Design review of an antibody Fv against a Frankiaceae NLP/P60 protein

The target is an NLP/P60 protein from Frankiaceae: MWGAEGPRAFDCSGLVRYIYKQLGRSIPRVSNAQYGASQKIPKNAKQPGDLIFFGRPGSIHHVGIYAGNGMMWAAPHSGAVVRLQKVYTNNYLVGRIR

The starting Fv, with VH and VL each numbered sequentially: VH: EVQLVESGGVVVQPGGSLRLSCAASGFTFSDKGMSWVRQAPGKGLEWVSLIISVGNYSYYADSVKGRFTISRDNSKNSLYLQMSSLRAEDTALYYCASRWIEEEEGELTLMAVWGKGTTVTVSS VL: DIQMTQSPSSLSASVGDRVTITCQASQVIFAYLNWYQQKPGKAPKLLIYDASNLQTGVPSRFSGSGSGTDFTFTISSLQPEDIATYYCQQDDIFKWTFGPGTKVDIK

Here is the predicted structure of the unmutated complex.
């Protein structure tokens, strides 16, 4: 399932869903649905576990899990390689799965 | 059979240190979040710590931050809790626990597993 | 951090009675609340997850409802084997908070 070719948004949103399942929470499969299902959180109120969405509402193309201290868990490409990386742009939205 | 078995609970003096272990079997340990939960004698349940599989990132209750360290060894299917600067209020039965979603043919099932606990007594 | 309260702290009821326990969160937690049963000397057992979903193998006399901050747990017809302490638990993905528990006895 991970590592499928095509839009990277499906790879990263699939990874997010997988991680949430390992913690006992089911969430939508695709990133736009994950954003739509989330409570919208101001950037300065984000907490570890919140989702970091890149793109616009309806056109989300990347998602990661906020890890705190300006870092997030994300898969940068297919192959499902999970990395702890900086949130190196201010152009993102924050959602909290409800 | 899905099972969690804690060990390492003993009597220790205040200010002492102790390492608890939890052995997992019957499920894929390496990709599950694992928690410690404690229960002081005659008291309710208190969550202590969580470690997730991704990067072994850890979360702690305020009451134990800076004194306890959660860790895991996926090659041994084992979870650990290193406790230091122990206080009388750390006296409790310590459980390890996990929960996760299993998905089969689109059907989701919540799995919830607890051990029997190991007793830590901090006695002055 | 989220604080959880439960009411009552204890109760005593007859076999066949309907038992209701309430749980309140200090913040909106949507439906992310679980209910556990703990019998003396035993580990907690999950009964209800996400406010209203019955865990596999749990008798249908147990049910849950609520969302937001106010939650209710119900035993529709109390049985002798239901003597236990019941805990609600707020289930943040990275942090759990348990309620103080409700002890249920049979008269």

All structures and outcomes here are computed predictions, and none has been tested by experiment.

Candidate 1. Should the binder carry VH S53D and VH I101L, its predicted affinity for the target will hold about steady. In CDR-H2, VH S53 hydrogen bonds to target Q22, whereas the aspartate finds no lasting partner. In CDR-H3, leucine keeps the backbone hydrogen bond to target K21 and the packing against K21, G24 and R25, and adds S26. The effects may be small or may cancel. The starting design remains the current lead.

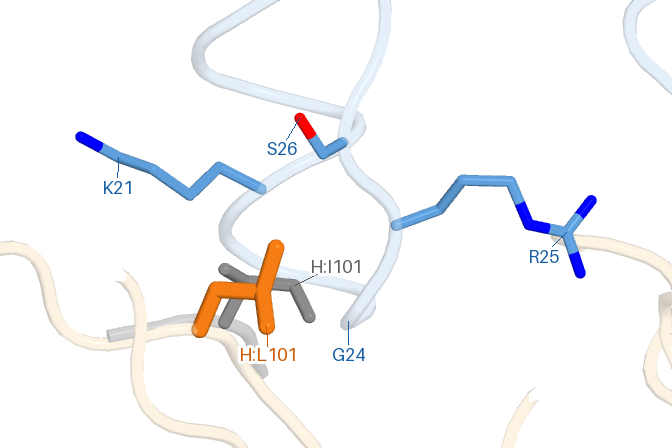
VH I101L beside target K21, G24, R25 and S26, with the old side chain gray, the new one orange and the target's residues blue. In every panel, a dashed line is a polar contact in that particular model; some don't hold up in repeat predictions, and the text doesn't count them.

Candidate 2. If the binder takes on VL Y32R, its predicted engagement with the target is greatly enhanced. The CDR-L1 tyrosine lies against target R25, I97 and R98 and hydrogen bonds to the R98 backbone. Arginine instead rests against target R25 and R96, close to charges that should repel it. Elsewhere, VH Y59 gains a hydrogen bond to the backbone of target A67. These contacts do not readily explain so large a gain. This candidate becomes the current lead.

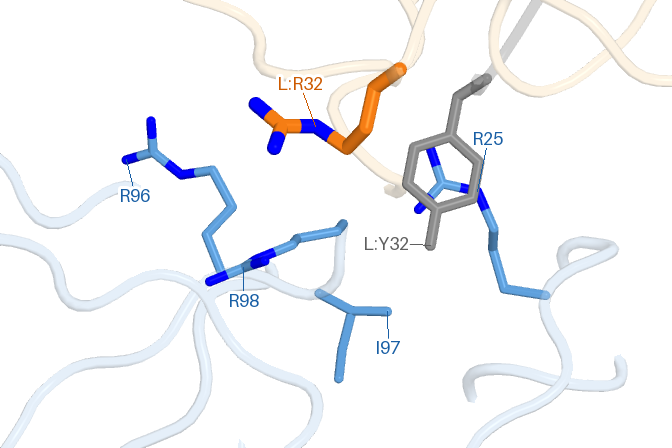
VL Y32R among target R25, R96, I97 and R98.

Candidate 3. Carrying VH L108I, the binder forms a modelled interaction that roughly matches that of the current lead. The CDR-H3 leucine only grazes target R17 and S26, and isoleucine grazes S26 alone, so little seems to depend on which isomer sits here. VH G33 gains a backbone hydrogen bond to target Q22, while VL D91 loses a salt bridge to target R25. The change is not kept.

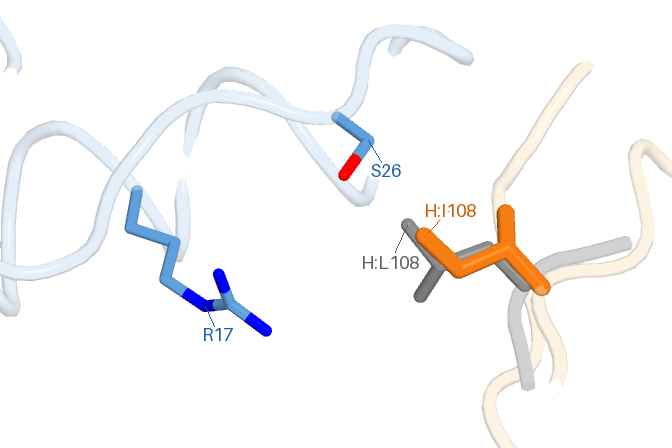
VH L108I near target R17 and S26.

Candidate 4. Should the binder carry VH V54T, VL F30Y and VL F94Y, its predicted affinity will fall sharply. In the current lead, VH V54 contacts target Y18, I19, W73 and V82, and VL F30 contacts target Q39 and R96. VL F94, in CDR-L3, sits among target I19, L23, P48, G49 and I65. The candidate cannot be placed reliably, so its contacts are unknown. Each change adds a hydroxyl, which may be costly at the largely nonpolar sites, but none can be singled out.

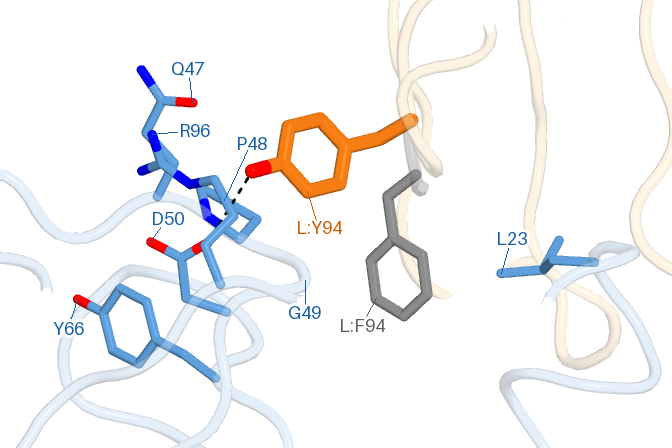
VL F94Y with target L23, Q47, P48, G49 and their neighbours.

Candidate 5. If the binder takes on VH G55L and VH Y57K, its engagement is expected to be enhanced. In CDR-H2, glycine scarcely reaches target W73, whereas leucine packs against both I19 and W73. Lysine keeps the tyrosine's contact with target W73 but gives up L84. VH D31 gains a hydrogen bond to target Y18, while VH S53 loses its bonds to target Q22 and VH V54 leaves target W73. Better coverage of a hydrophobic patch is a plausible cause, and both changes enter the current lead.

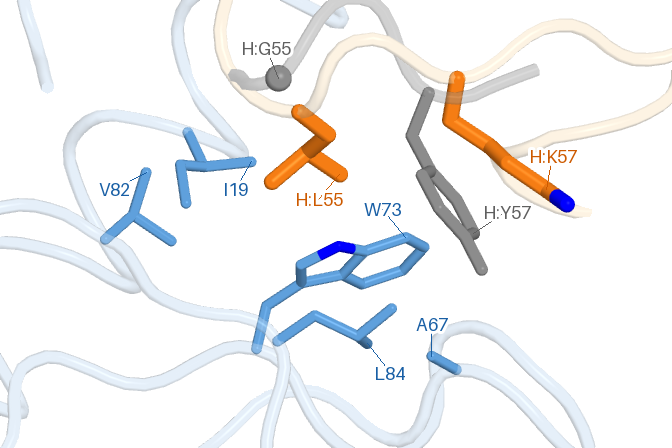
VH G55L and VH Y57K with target I19, A67, W73, V82 and L84.

Candidate 6. Carrying VH L55S, VH E103D and VL F94G, the binder is predicted to interact far more weakly than the current lead, and no dependable pose emerges. Serine replaces the leucine covering target I19 and W73. Aspartate shortens the CDR-H3 side chain that forms salt bridges with target R17 and K21. Glycine removes the ring lying against target L23, P48, G49 and W73. Lost hydrophobic surface and shorter reach could both contribute.

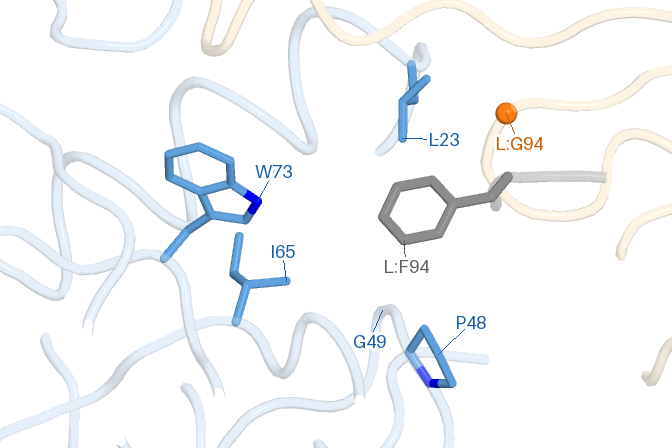
VL F94G with target L23, P48, G49, I65 and W73.

Candidate 7. Should the binder carry VL R32Y, its computed affinity will fall steeply. Arginine packs against target R25 and R98 in the current lead. The restored tyrosine contacts target R25, I97 and R98 and recovers its bond to the R98 backbone, but VL D92 loses a hydrogen bond to target Q47 and VL F94 leaves target W73. This agrees with candidate 2. Since tyrosine looks well accommodated locally, arginine may help through how the rest of the Fv settles, and it stays.

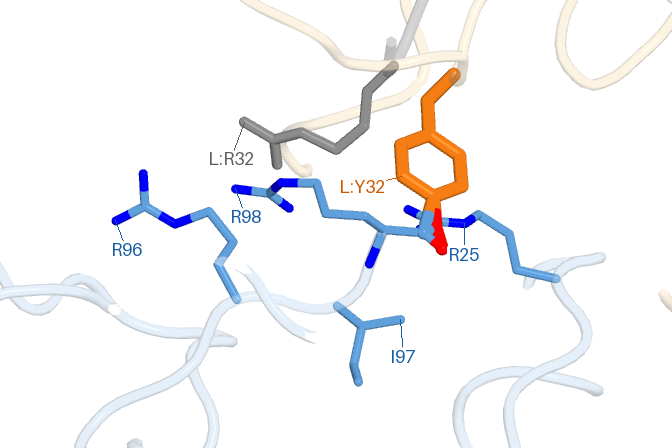
VL R32Y among target R25, R96, I97 and R98.

Candidate 8. If the binder takes on VH S30K, VH D31Y and VL R32D, its modelled engagement is severely impaired, and its position on the target becomes uncertain. In CDR-H1 of the current lead, VH S30 makes no lasting contact, while VH D31 packs against and hydrogen bonds to target Y18. VL R32 lies against target R25 and R98. An aspartate there might seem a natural partner for those arginines, but charge matching does not rescue this combination.

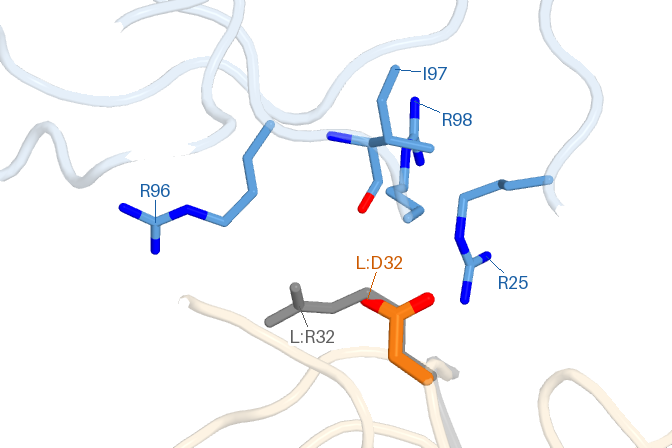
VL R32D, overlaid on the earlier design's pose, with target R25, R96, I97 and R98.

Candidate 9. Carrying VH L55V, the binder forms a weaker predicted interaction than the current lead. Valine retains target W73 but no longer reaches I19. VH I101 gains target S26, while VL F30, VL D50 and VL D92 lose contacts with target R96, R25 and Q47, respectively. This single change suggests that hydrophobic character alone is insufficient at VH 55, and that leucine's extra length helps span the patch. Leucine stays.

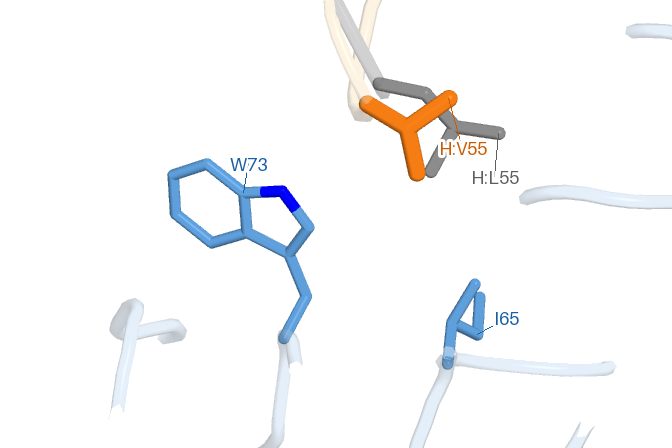
VH L55V near target I65 and W73, with the old binder overlaid on the new pose.

Candidate 10. Should the binder carry VH D31I, VH V54W and VH W100Q, its affinity is expected to fall a long way. All three positions face one target helix: VH D31 and VH V54 contact target Y18, and VH W100 rests on target Q22. With no trustworthy pose, the cause is open. Isoleucine cannot make the aspartate's side-chain hydrogen bond, tryptophan may crowd the valine's site, and glutamine lacks a broad ring for packing.

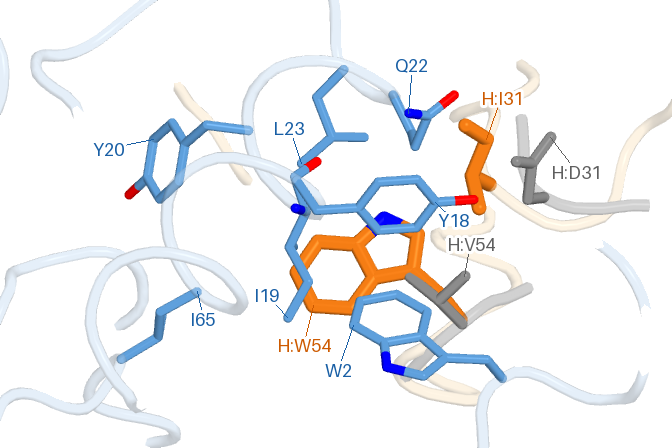
VH V54W and VH D31I, overlaid on the earlier design's pose, with target Y18, I19, Q22, L23 and their neighbours.

Candidate 11. If the binder takes on VH K57W and VH E103Q, its predicted engagement is greatly impaired. Tryptophan keeps target W73 and adds L84, while glutamine turns the salt bridges with target R17 and K21 into hydrogen bonds. VL Q27 replaces VL D92 as a partner for target Q47, and VL F94 trades target W73 for I65. Losing the negative charge beside two basic residues is a likely cost, although the tryptophan may share the blame.

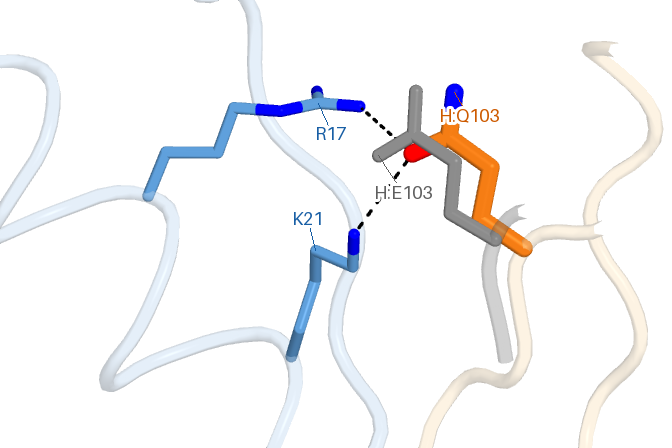
VH E103Q facing target R17 and K21.

Candidate 12. Carrying VH L55G, VL D92Q and VL W96A, the binder has a far weaker computed interaction than the current lead, with no well-defined placement. Glycine removes the side chain covering target I19 and W73, and glutamine alters the CDR-L3 residue bonded to target Q47. VL W96 has no persistent target contact, but a large ring at the end of CDR-L3 often supports the loop and the pairing of VH with VL, so its removal could act indirectly.

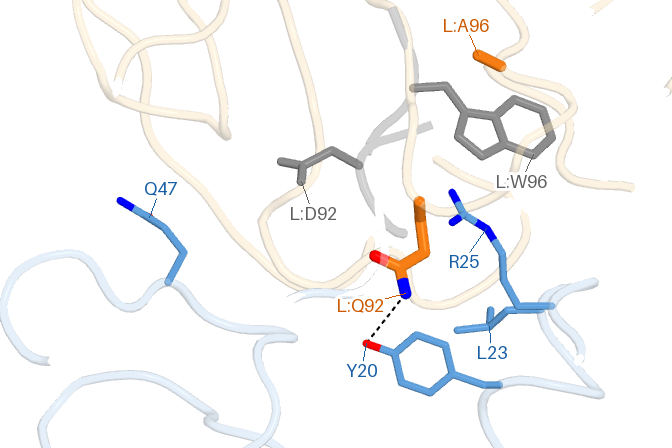
VL D92Q and VL W96A with target Y20, L23, R25 and Q47.

Candidate 13. Should the binder carry VH L55G, VL F30Y and VL D92Q, its predicted affinity will drop heavily. Again the pose is unresolved. Besides the changes facing target I19, W73 and Q47, this candidate adds a hydroxyl to the ring lying against target Q39, R96 and R98. VL W96 is intact, so suspicion falls on the changes shared with candidate 12, though VL F30Y may add its own cost.

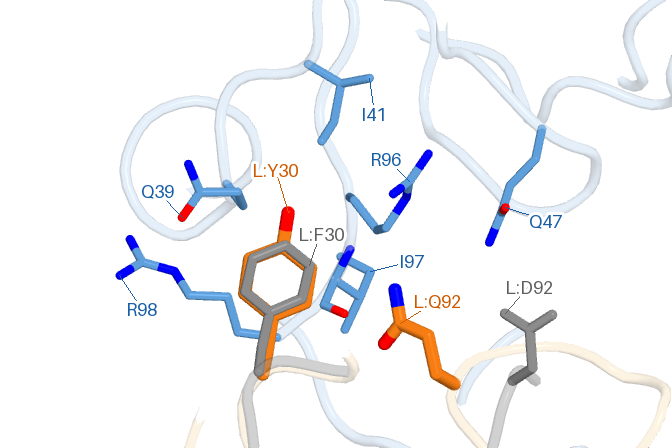
VL F30Y and VL D92Q, overlaid on the earlier design's pose, with target Q39, I41, Q47, R96, I97 and R98.

Candidate 14. If the binder takes on VH L55M, VH I101A and VL I93L, its engagement is expected to be badly impaired. Methionine keeps target I19 and W73 and adds V82, and the VL leucine extends from target Y20 to L23 and G49. Alanine keeps the backbone bond to target K21 and packing on G24, but stops packing against K21 and R25. VH S53 regains its bonds to target Q22, while the bonds from VH D31 to target Y18 and from VL D92 to target Q47 disappear. This mix of gains and losses leaves the size of the drop unexplained.

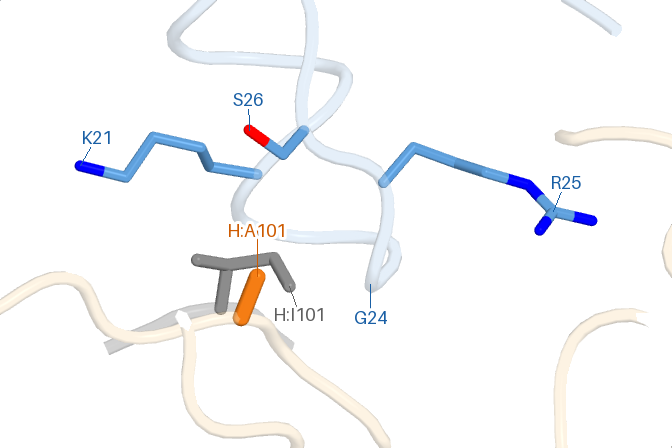
VH I101A beside target K21, G24, R25 and S26.

Candidate 15. Carrying VH K57F, VL I29Q and VL D92F, the binder forms a stronger predicted interaction than the current lead. VH F57 keeps the contact with target W73, now through an aromatic ring. VL I29 has no regular partner, whereas VL Q29 makes a backbone hydrogen bond with target R96. VL F92 gives up the bond to target Q47 and only brushes Q47 and P48. Nearby, VL R32 bonds to the backbone of target R98, VL D50 moves its salt bridge from target R25 to R98, and VL D91 packs against target R25. A better fit around these arginines may explain the gain, and all three changes pass together into the current lead.

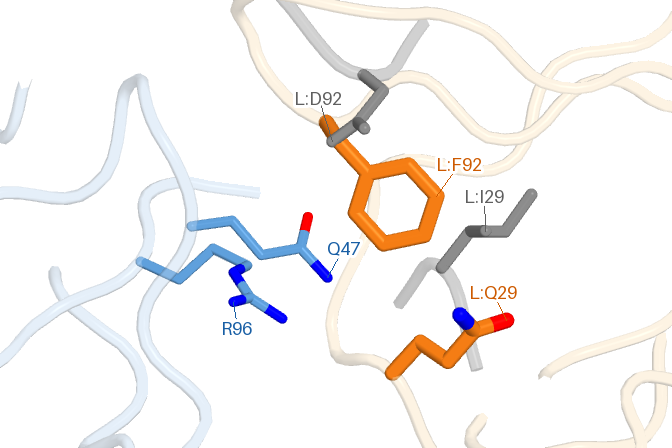
VL D92F and VL I29Q with target Q47 and R96.

Candidate 16. Should the binder carry VH I101A alone, its modelled affinity will hold roughly steady. Alanine preserves the backbone bond to target K21 and packing against K21 and G24, but loses R25. The backbone bond from VH R99 to target G24 and the packing of VL D91 on target R25 also go. Side-chain size seems to matter little here, which points toward the other changes in candidate 14, albeit on a different background. The current lead keeps isoleucine.

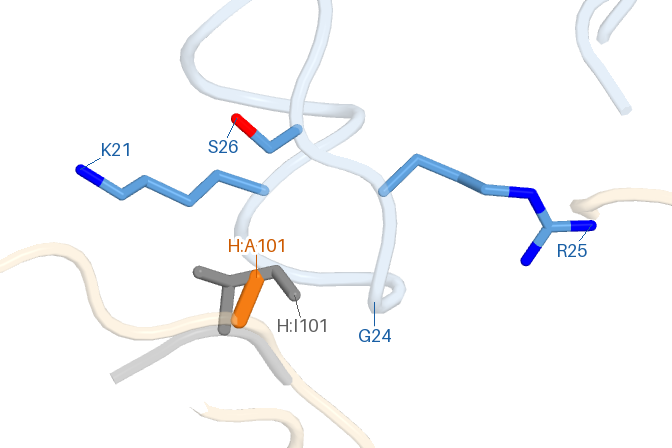
VH I101A with target K21, G24, R25 and S26.

Candidate 17. If the binder takes on VL A31L and VL I93G, its computed engagement is impaired. VL A31 skims target R98, and leucine makes no stable contact in its place. VL I93 packs against target Y20 and R25, whereas glycine has only glancing contact with Y20, Q47, P48 and R96. Neighbouring rings in CDR-L3 gain some packing, but VL Q29 loses its bond to target R96 and VL F30 leaves target I41. Removing the isoleucine is the more obvious cost, though it is not tested alone.

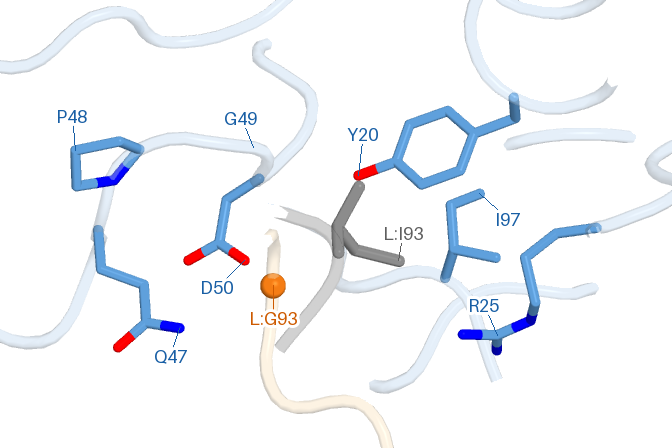
VL I93G with target Y20, R25, Q47, P48 and their neighbours.

Candidate 18. Carrying VH I101A and VL D91I, the binder is predicted to interact more weakly than the current lead. Alanine again keeps the backbone bond to target K21, here packing against G24 and R25. VL D91 holds target R25 through a salt bridge, a backbone hydrogen bond and packing, and isoleucine keeps none of these. VH contacts around target Y18 and Q22 also rearrange. Since VH I101A alone is about neutral in the same lead, losing the aspartate is the probable cause.

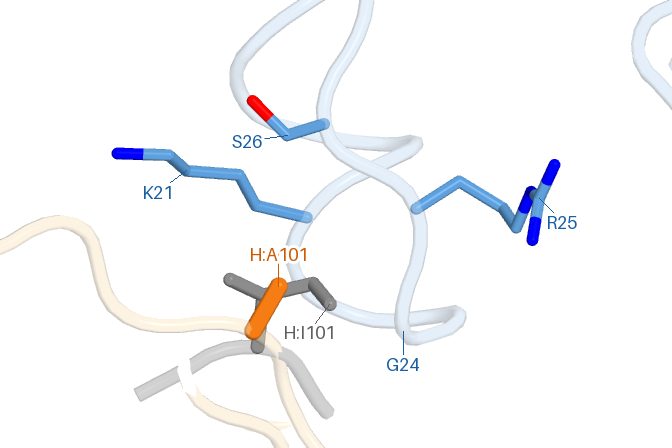
VH I101A next to target K21, G24, R25 and S26.

The best design overall is candidate 15, which is predicted to bind far better than the start and has a confidently modelled interface. Relative to the start, it carries VH G55L, VH Y57F, VL I29Q, VL Y32R and VL D92F.

Its sequence is: VH: EVQLVESGGVVVQPGGSLRLSCAASGFTFSDKGMSWVRQAPGKGLEWVSLIISVLNFSYYADSVKGRFTISRDNSKNSLYLQMSSLRAEDTALYYCASRWIEEEEGELTLMAVWGKGTTVTVSS VL: DIQMTQSPSSLSASVGDRVTITCQASQVQFARLNWYQQKPGKAPKLLIYDASNLQTGVPSRFSGSGSGTDFTFTISSLQPEDIATYYCQQDFIFKWTFGPGTKVDIK

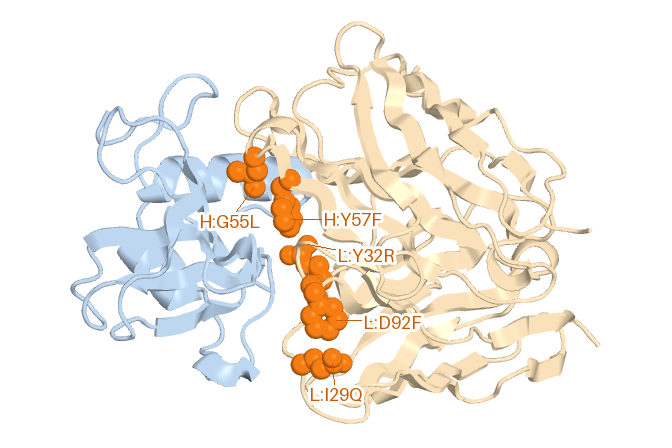
The whole final complex, with the target pale blue, the binder pale orange and the side chains that differ from the start as orange spheres.

On the target's nonpolar surface, the predictions favor well-fitted hydrophobic side chains. Leucine at VH 55 spans target I19 and W73 and does better than valine, with phenylalanine at VH 57 also against W73. VH V54 lies on target Y18 and I19, VL I93 on target Y20 and R25, and VL F94 on target L23, P48, G49 and I65. VL F30 covers target Q39 and I41.

Around the target's basic residues, the predictions favor keeping aspartate at VL 91 for target R25 and, less certainly, glutamate at VH 103 for target K21. Charge matching is not a universal guide, however, since arginine at VL 32 is strongly preferred to tyrosine despite its arginine neighbours. VH G33, VH R99 and VH I101 hold target Q22, G24 and K21 through the backbone, which may be why VH 101 tolerates alanine.

The clearest changes to avoid are restoring tyrosine at VL 32, shortening VH L55 and removing the acid at VL 91. The predictions also disfavor combinations that add hydroxyls to the hydrophobic contacts or strip large side chains from CDR-L3, although the share of each change in those losses remains unresolved.